# Editing a minibinder against a peptidase S1 domain

The target is a peptidase S1 domain-containing protein from Laurasiatheria, and the sequence used here may be a single domain of it. The binder is a 78-residue minibinder.

Target sequence: MLPVLLPPLLLLLLRPRLTEAYSRKDPATWPWQASIFLDSRYRCEGALISPEWVLTSASCFGSWPLALFSVTLGPDRLALDTCGSKASVEALLLSPGGPKASGSGALALARLARPPSLSSAIWPIPLATRPQGRVCWAQGFDPDLDPHAPPPRLESTPLRLLHTNTCRDTFRLQPDCPDLQALLPKGSRCAIAPTGPAQLVVSDGSPLVCFQASSWRLEGVMTWGPCSRPGLPEVYTRACPLISWIRETVSNATFDTSAKMHSWDRPRTRQRRQ

Starting binder: MKYYEIRVRGKNKEEKRAAKYVFHKIQNREPGAEVKPDKKDERSVLLHILKSLKKAYEKYKKMIESWFGDVSVREVEV

A model of the two together, with the target as the first chain:
Amino acid sequence: MLPVLLPPLLLLLLRPRLTEAYSRKDPATWPWQASIFLDSRYRCEGALISPEWVLTSASCFGSWPLALFSVTLGPDRLALDTCGSKASVEALLLSPGGPKASGSGALALARLARPPSLSSAIWPIPLATRPQGRVCWAQGFDPDLDPHAPPPRLESTPLRLLHTNTCRDTFRLQPDCPDLQALLPKGSRCAIAPTGPAQLVVSDGSPLVCFQASSWRLEGVMTWGPCSRPGLPEVYTRACPLISWIRETVSNATFDTSAKMHSWDRPRTRQRRQ
Amino acid sequence: MKYYEIRVRGKNKEEKRAAKYVFHKIQNREPGAEVKPDKKDERSVLLHILKSLKKAYEKYKKMIESWFGDVSVREVEV
Repeated sequence: MLPVLLPPLLLLLLRPRLTEAYSRKDPATWPWQASIFLDSRYRCEGALISPEWVLTSASCFGSWPLALFSVTLGPDRLALDTCGSKASVEALLLSPGGPKASGSGALALARLARPPSLSSAIWPIPLATRPQGRVCWAQGFDPDLDPHAPPPRLESTPLRLLHTNTCRDTFRLQPDCPDLQALLPKGSRCAIAPTGPAQLVVSDGSPLVCFQASSWRLEGVMTWGPCSRPGLPEVYTRACPLISWIRETVSNATFDTSAKMHSWDRPRTRQRRQ
Repeated sequence: MKYYEIRVRGKNKEEKRAAKYVFHKIQNREPGAEVKPDKKDERSVLLHILKSLKKAYEKYKKMIESWFGDVSVREVEV
């Protein structure tokens, strides 16, 4: 029997698996991963989407003063003494027109004060401009860890994306979840993680990343909270419907418009910089 | 400080882990909530919620009681 020739489409699917396996083995190879601390206590994750902007869940900040937050980047971002990779948050913008229903997830853009330099270990992720495939990835931690210390590291977990109708039906079957009358927010995706001993806690703001066309793309961030029972789908707010807000906010982020121009504007237009 | 304490006693290690998972998700959402080990009972896990957060406590207590069979509550001062 002759071996079946792999169709070109199947070969494309095989390539992403090899790259995904490499990235999954080492959280430090996810250079966009950001960790968010409230008063030195681990709280959330986020995605670096430009040299100084982190996209995350609005729930990560709540009503607390921004001065209490710090963001860490790079391979040692969870270490107790990660001084070189730590930045404070100098500005926070919330996504427009968030749904009012419980389980909705407004996004936040956090601008870092004096962010660490970009490197092979610290690099922004491109946003997905189109719907991605059915299997994507996030990072999480073992629920048996000490809750008073940052996790020693995050592990990658595959997430199976659900059709919106399947997700709505699943939540409708949960009579004790808040806002059972609420529809999933427009622009959300549901994903289900492995359950049982392999289950990891995926923090709010955690990047949902998908590999397509030979590159990683940010599909969205974890924003769902009110039904946190194991085995239920988790809700991610997609970045794609908010791309106009993100482009306007990030590209218009020359807040201190002195005579100098920000260097991160260079990828879109060539600029003379000292 | 004064807290509401919600205790889940798992039937086995798997149920205890499920309770830890839920309590971590609550801690991530609620700054005044904190997961604690139960030093007196290895099958149990505790969630402390500041007494100032009564509305949040009542919401999470109802949710936790609907999902786990062995749940107890008390008020504590630390």

The site mixes nonpolar and acidic surface. One target loop carries F141, P143 and P147 alongside D142 and D144. Target L200, V201 and P230 supply more nonpolar surface, and D176, D204 and E234 add negative charge. The starting binder lays its first helix across this site, with further contacts from the following loop, its second strand and its second helix.

Nothing here is measured in a lab: both the structures and the effect of each edit are a model's predictions. Each trial is built on, and compared with, the best design so far, called the template.

## The first helix and its neighbours

Trial 1 makes the edit K25->V, and predicted affinity is lower. In the template, binder K25 reaches from the first helix to form a salt bridge with target E234 and a hydrogen bond to the backbone of V202, while resting against S228. Valine keeps only the S228 contact. It is short and uncharged, so the lost polar bonds are the likely cost. The starting design remains the template.

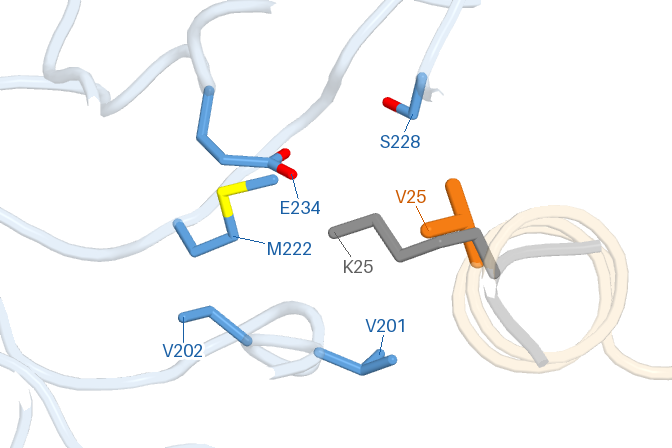
K25->V, with the old side chain in gray, the new one in orange, and target V201, V202, S228 and E234 in blue. Each close-up shows one of several predicted models, with close polar atoms joined by dashes; the text goes by what most predictions agree on, which may be fewer bonds.

Trial 2 tries K25->M, which is also expected to reduce affinity. Methionine is closer to lysine in length and lies against target V201 and W224, but it cannot replace the bonds to E234 and V202. As with valine, binder N28 picks up a hydrogen bond to target S203, which does not make up the difference. Together, the two trials suggest that the charged tip of lysine matters here, and K25 stays.

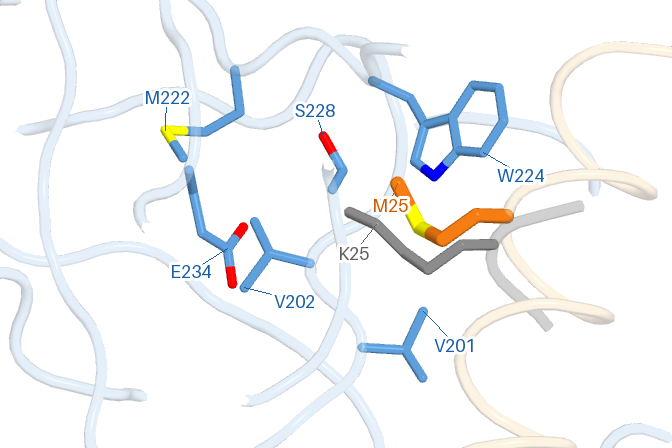
K25->M among target V201, V202, W224, S228 and E234.

Trial 3 combines R17->F with P31->D. By the model, this variant is far less likely to bind. Binder R17, in the first helix, forms salt bridges with target D142 and D144, hydrogen bonds to the backbones of P197 and Q199, and leans on P143 and P197. Binder P31, in the loop after the helix, sits against target W64. The variant cannot be placed reliably, so its contacts are unknown. Phenylalanine cannot make arginine's polar bonds, and aspartate is a poor match for an aromatic surface, so either edit could be responsible. Neither is kept.

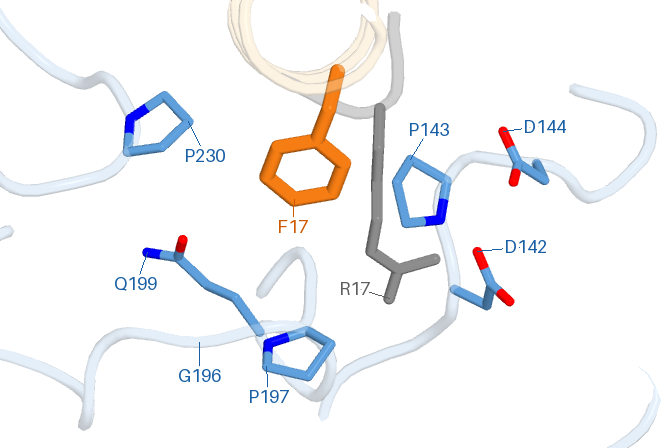
R17->F with target D142, P143, D144, P197 and Q199.

In trial 4, K20->H and K25->P together are predicted to impair binding severely. Binder K20 lies along target P143 and D144 and pairs with the charge of D144. No trustworthy bound arrangement emerges for the variant. Proline at 25 removes the amine that engages target E234 and V202 and may also distort the helix, while histidine at 20 is shorter than lysine and mostly neutral. Their shares of the loss cannot be separated, and both are dropped.

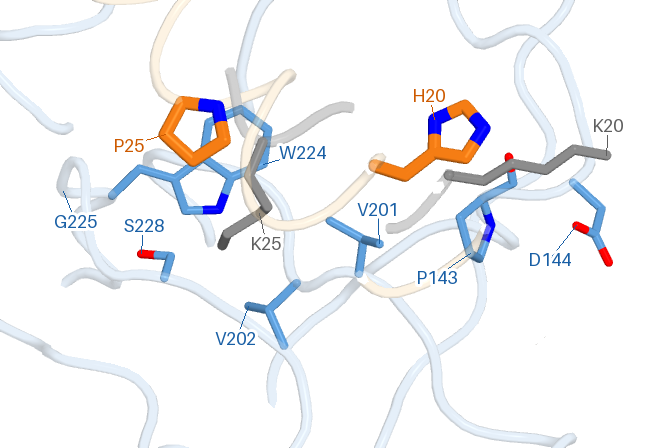
K20->H and K25->P with target P143, D144, V201, V202 and S228.

Trial 5 reverses two charges with R29->E and E34->R, and predicted affinity is lower. Binder R29, in the first helix, has a salt bridge with target D204 and touches W224 and G225; glutamate retains only the W224 contact. On the second strand, binder E34 hydrogen bonds to target H148, whereas arginine ends up against target R41, positive beside positive. Elsewhere, binder V22 meets target R229 and binder K20 no longer rests on target D144. The lost bridge and the new repulsion are both plausible causes. The template is unchanged.

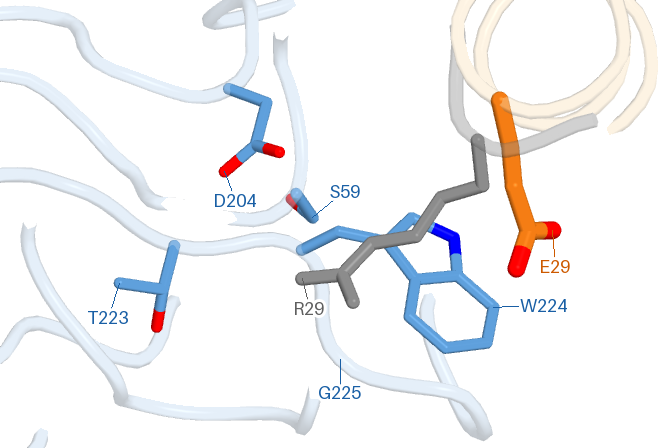
R29->E near target D204, W224 and G225.

Trial 6 makes K20->P alone and leaves predicted affinity about the same. Proline still touches target P143 but gives up the salt bridge to D144, and binder H24 loses its close fit against target P143 and V201. The K20 bridge therefore seems dispensable, perhaps because binder R17 also pairs with target D144. The contacts do not explain why a proline is tolerated in this helix. With no gain, the edit is not adopted.

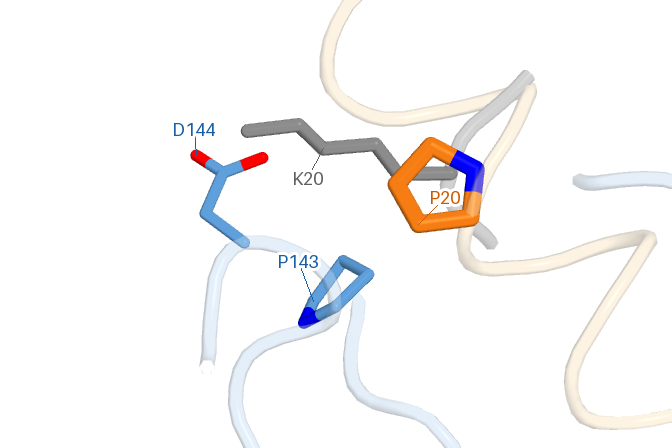
K20->P beside target P143 and D144.

## The second helix and the surface around target P230

Trial 7 introduces S66->Y in the second helix, an edit expected to reduce affinity sharply. Binder S66 hydrogen bonds to target D176, as does its neighbour W67. The model finds no dependable placement for the tyrosine variant. A reasonable inference is that the large ring does not fit where serine's small hydroxyl does, and disturbs this edge of the interface. S66 stays.

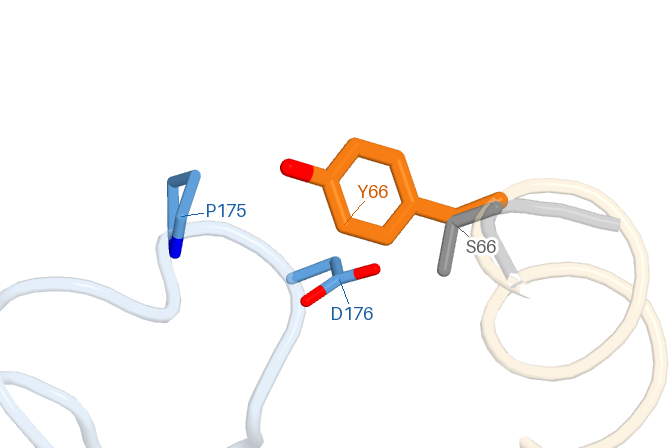
S66->Y, with the variant laid onto the earlier design's pose, next to target P175 and D176.

Trial 8 pairs A18->F with V35->I, and the result is about as likely to bind as the template, by the model. Binder A18, in the first helix, only grazes target P230, and phenylalanine makes fuller contact with it. Isoleucine at 35 rests on target P147 just as valine does. Binder E34 comes into contact with target R41, but binder K36 also brings a like charge near that arginine. The effects may each be small or may cancel. Neither edit is carried forward.

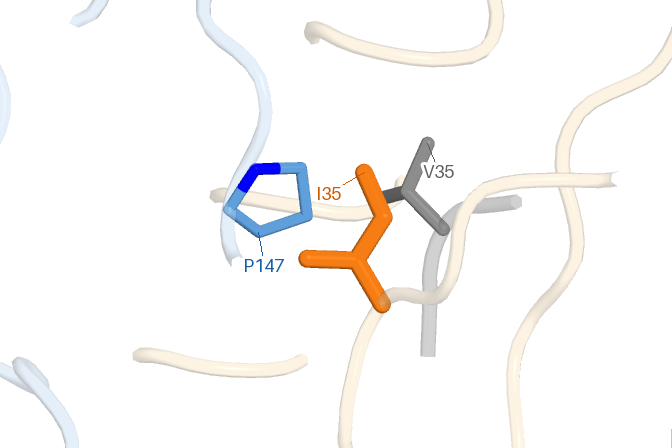
V35->I beside target P147.

Trial 9 removes a hydroxyl with Y21->F, and predicted affinity is higher. Binder Y21, in the first helix, nestles among target Q199, L200, V201, R229 and P230 and hydrogen bonds to E234. Phenylalanine loses that bond, keeps the other neighbours and adds target P143 and S228. Binder E34 also gains contact with target R41. The ring probably settles better into these largely nonpolar surroundings without a hydroxyl, which must shed water to be buried and may not repay that cost with its hydrogen bond. F21 joins the template.

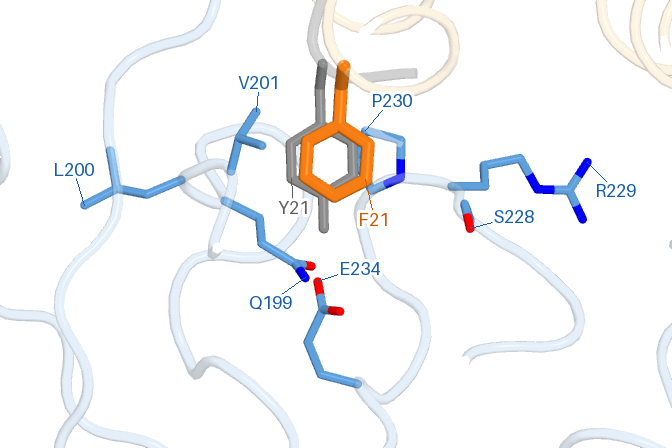
Y21->F among target Q199, L200, V201, R229, P230 and E234.

Trial 10 applies R17->I and W67->E to the new template. The pair is predicted to impair binding. Isoleucine at 17 still touches target P143 and D144, but loses the salt bridges to D142 and D144 and the bonds to the backbones of P197, A198 and Q199. Binder W67 hydrogen bonds to target D176 and spreads over D176, C177 and C227 through R229; glutamate contacts only R229, forming a salt bridge. New hydrogen bonds from binder K20 to target L145 and binder E30 to target R43 do not compensate. Both edits shrink an extensive set of contacts, so either may be the cause, and neither is kept.

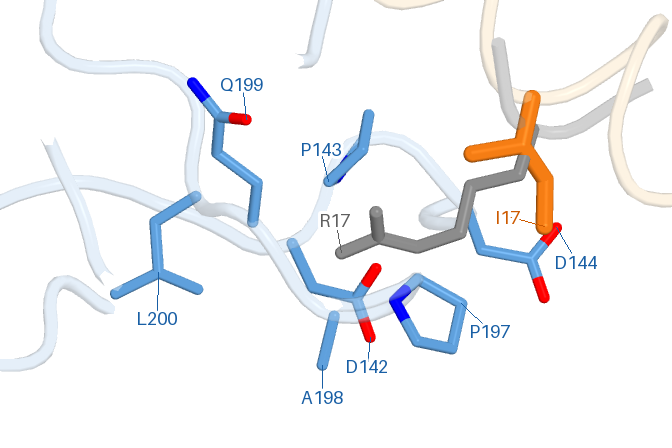
R17->I with target D142, P143, D144, P197, A198 and Q199.

## The patch around target R41 and the binder's strands

Trial 11 makes Q27->Y and N28->L near the end of the first helix, a combination expected to enhance affinity. The backbone of binder Q27 hydrogen bonds to target R43; with tyrosine, that bond goes to R41, which the new residue also lies against. Binder N28 bonds to the backbones of target R43 and D204 and touches S203 and D204. Leucine instead tucks among target Y42, R43, F141 and S203, where the aromatic rings should suit a nonpolar side chain.

The backbones of binder E30 and A33 also gain hydrogen bonds to target R41, and binder H24 gains one to the backbone of target P143. Binder K20 loses a bond to the backbone of target D144, and binder E34 leaves target R41. The gain may come from the nonpolar fit, the new bonds around R41, or both, and cannot be assigned to one edit. Y27 and L28 join F21 in the template.

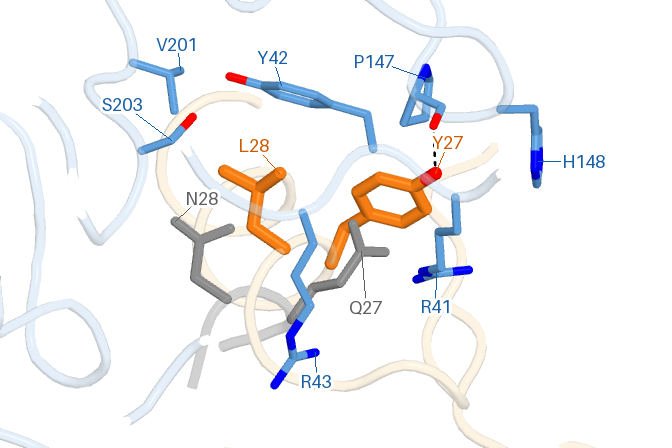
Q27->Y and N28->L with target R41, Y42, R43 and S203.

Trial 12 swaps isomers with L28->I, and predicted affinity is much lower. Isoleucine keeps contact with target F141 and S203 but no longer reaches Y42 or R43. The two side chains are alike in size and hydrophobicity, which points to shape: isoleucine branches next to the backbone, whereas leucine carries its fork farther out, where it can apparently span the patch. L28 stays.

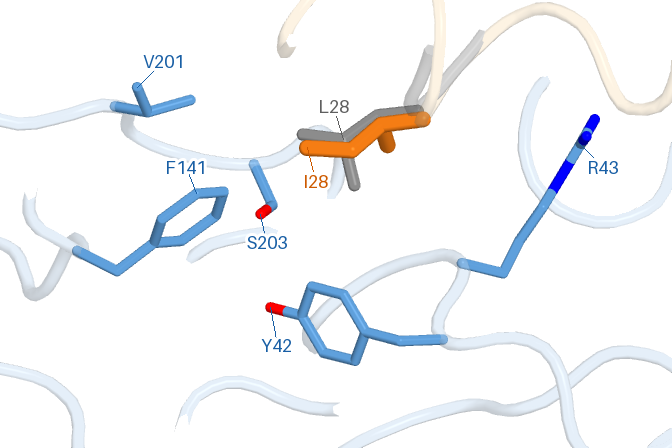
L28->I among target Y42, R43, F141 and S203.

In trial 13, V78->E is expected to have little effect on affinity. This is the binder's C-terminal residue, on its fourth strand, and neither valine nor glutamate makes lasting contact with the target. A neutral result fits a position outside the interface. The template keeps V78.

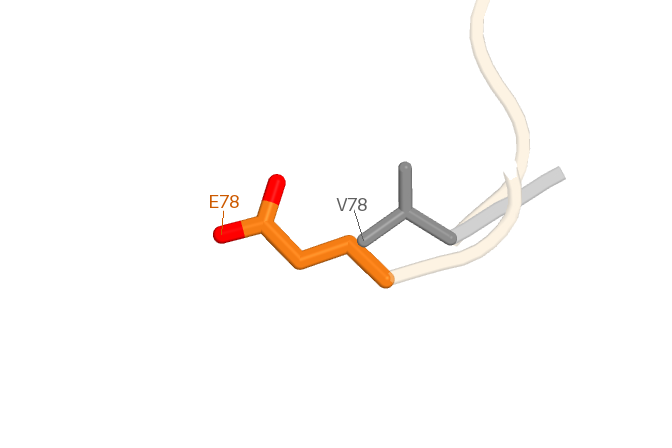
V78->E, with no target residue near enough to be drawn.

Trial 14 tests L28->F, and the model finds the variant less likely to bind. Phenylalanine retains target Y42 and F141 and reaches V201, but loses R43 and S203. The larger, flat ring seems to sit differently from leucine. Both replacements for L28 lose target R43, which suggests that this contact is part of a good fit and that hydrophobicity alone is not enough. Leucine again stays.

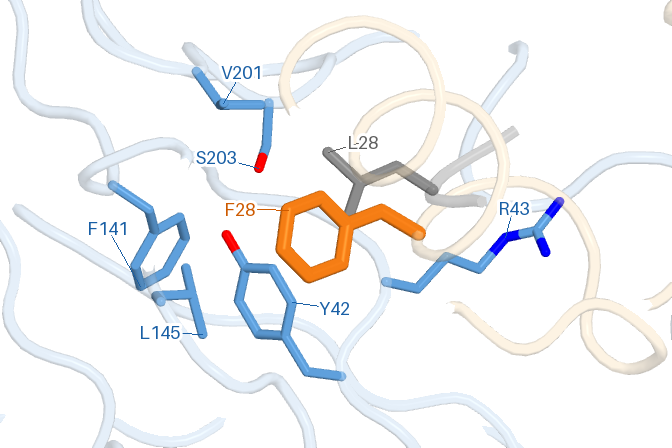
L28->F among target Y42, R43, F141, V201 and S203.

Trial 15 places V35->S on the second strand and is predicted to impair binding. Serine touches target P147 as valine does, and its backbone gains a hydrogen bond to target H148, which binder E34 now bonds as well. However, binder R17 loses its bond to the backbone of target Q199, and binder E30 loses its backbone bond to target R41. A small polar residue probably covers the proline less well than valine or isoleucine, and may let the binder shift. The edit is dropped.

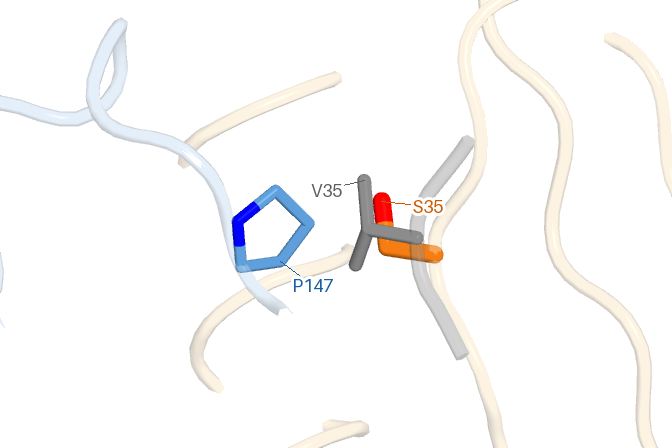
V35->S beside target P147.

With A33->R in trial 16, predicted affinity is lower. Binder A33, on the second strand, hydrogen bonds through its backbone to target R41, while arginine holds no consistent contact with the target. Arginine has the same backbone atoms to offer, so its bulk or its positive charge presumably keeps this part of the strand and target R41 apart. A33 stays.

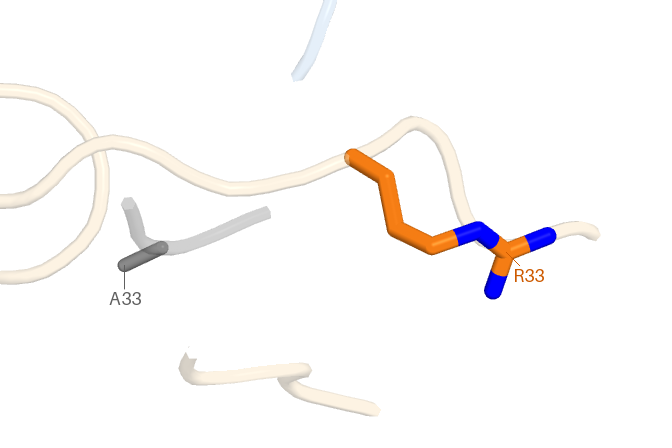
A33->R, with the old binder laid onto the new pose and no target residue near enough to be drawn.

## The whole interface

The best design is the template from trial 11, carrying Y21->F, Q27->Y and N28->L. Its predicted affinity is much higher than that of the starting binder, and its interface is modelled with confidence.

Final binder: MKYYEIRVRGKNKEEKRAAKFVFHKIYLREPGAEVKPDKKDERSVLLHILKSLKKAYEKYKKMIESWFGDVSVREVEV

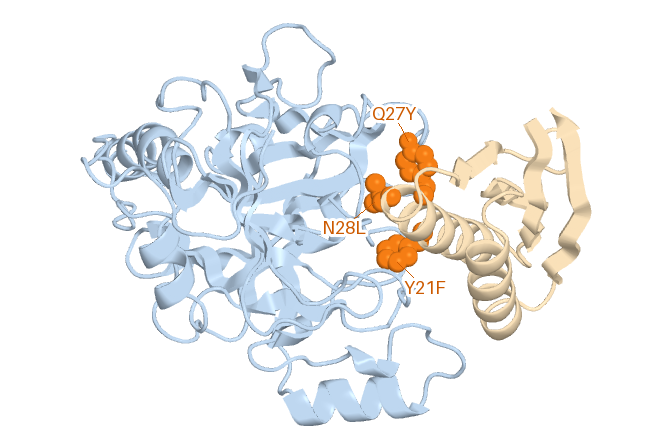
The whole final complex, with the target in pale blue, the binder in pale orange, and the side chains from Y21->F, Q27->Y and N28->L as orange spheres.

The predictions favor a binder whose first helix combines well-fitted nonpolar side chains with positive charges facing the target's acids. They prefer phenylalanine to tyrosine at binder position 21, against target L200, V201 and P230. At position 28 they prefer leucine, spanning target Y42, R43 and F141, with Y27 beside it, although that tyrosine is never tested alone. Position 25 does best with lysine, reaching target E234 and the V202 backbone. Binder R17, R29 and W67 also look worth keeping, though the evidence comes only from paired edits.

At the edges, the predictions favor alanine at binder position 33 beside target R41, a nonpolar residue such as valine at 35 on target P147, and the small serine at 66. Positions 18, 20 and 78 appear more forgiving. The things to avoid, by the model, are an uncharged residue at 25, a beta-branched or aromatic one at 28, a small polar one at 35, a bulky ring at 66 and, probably, added positive charge near target R41.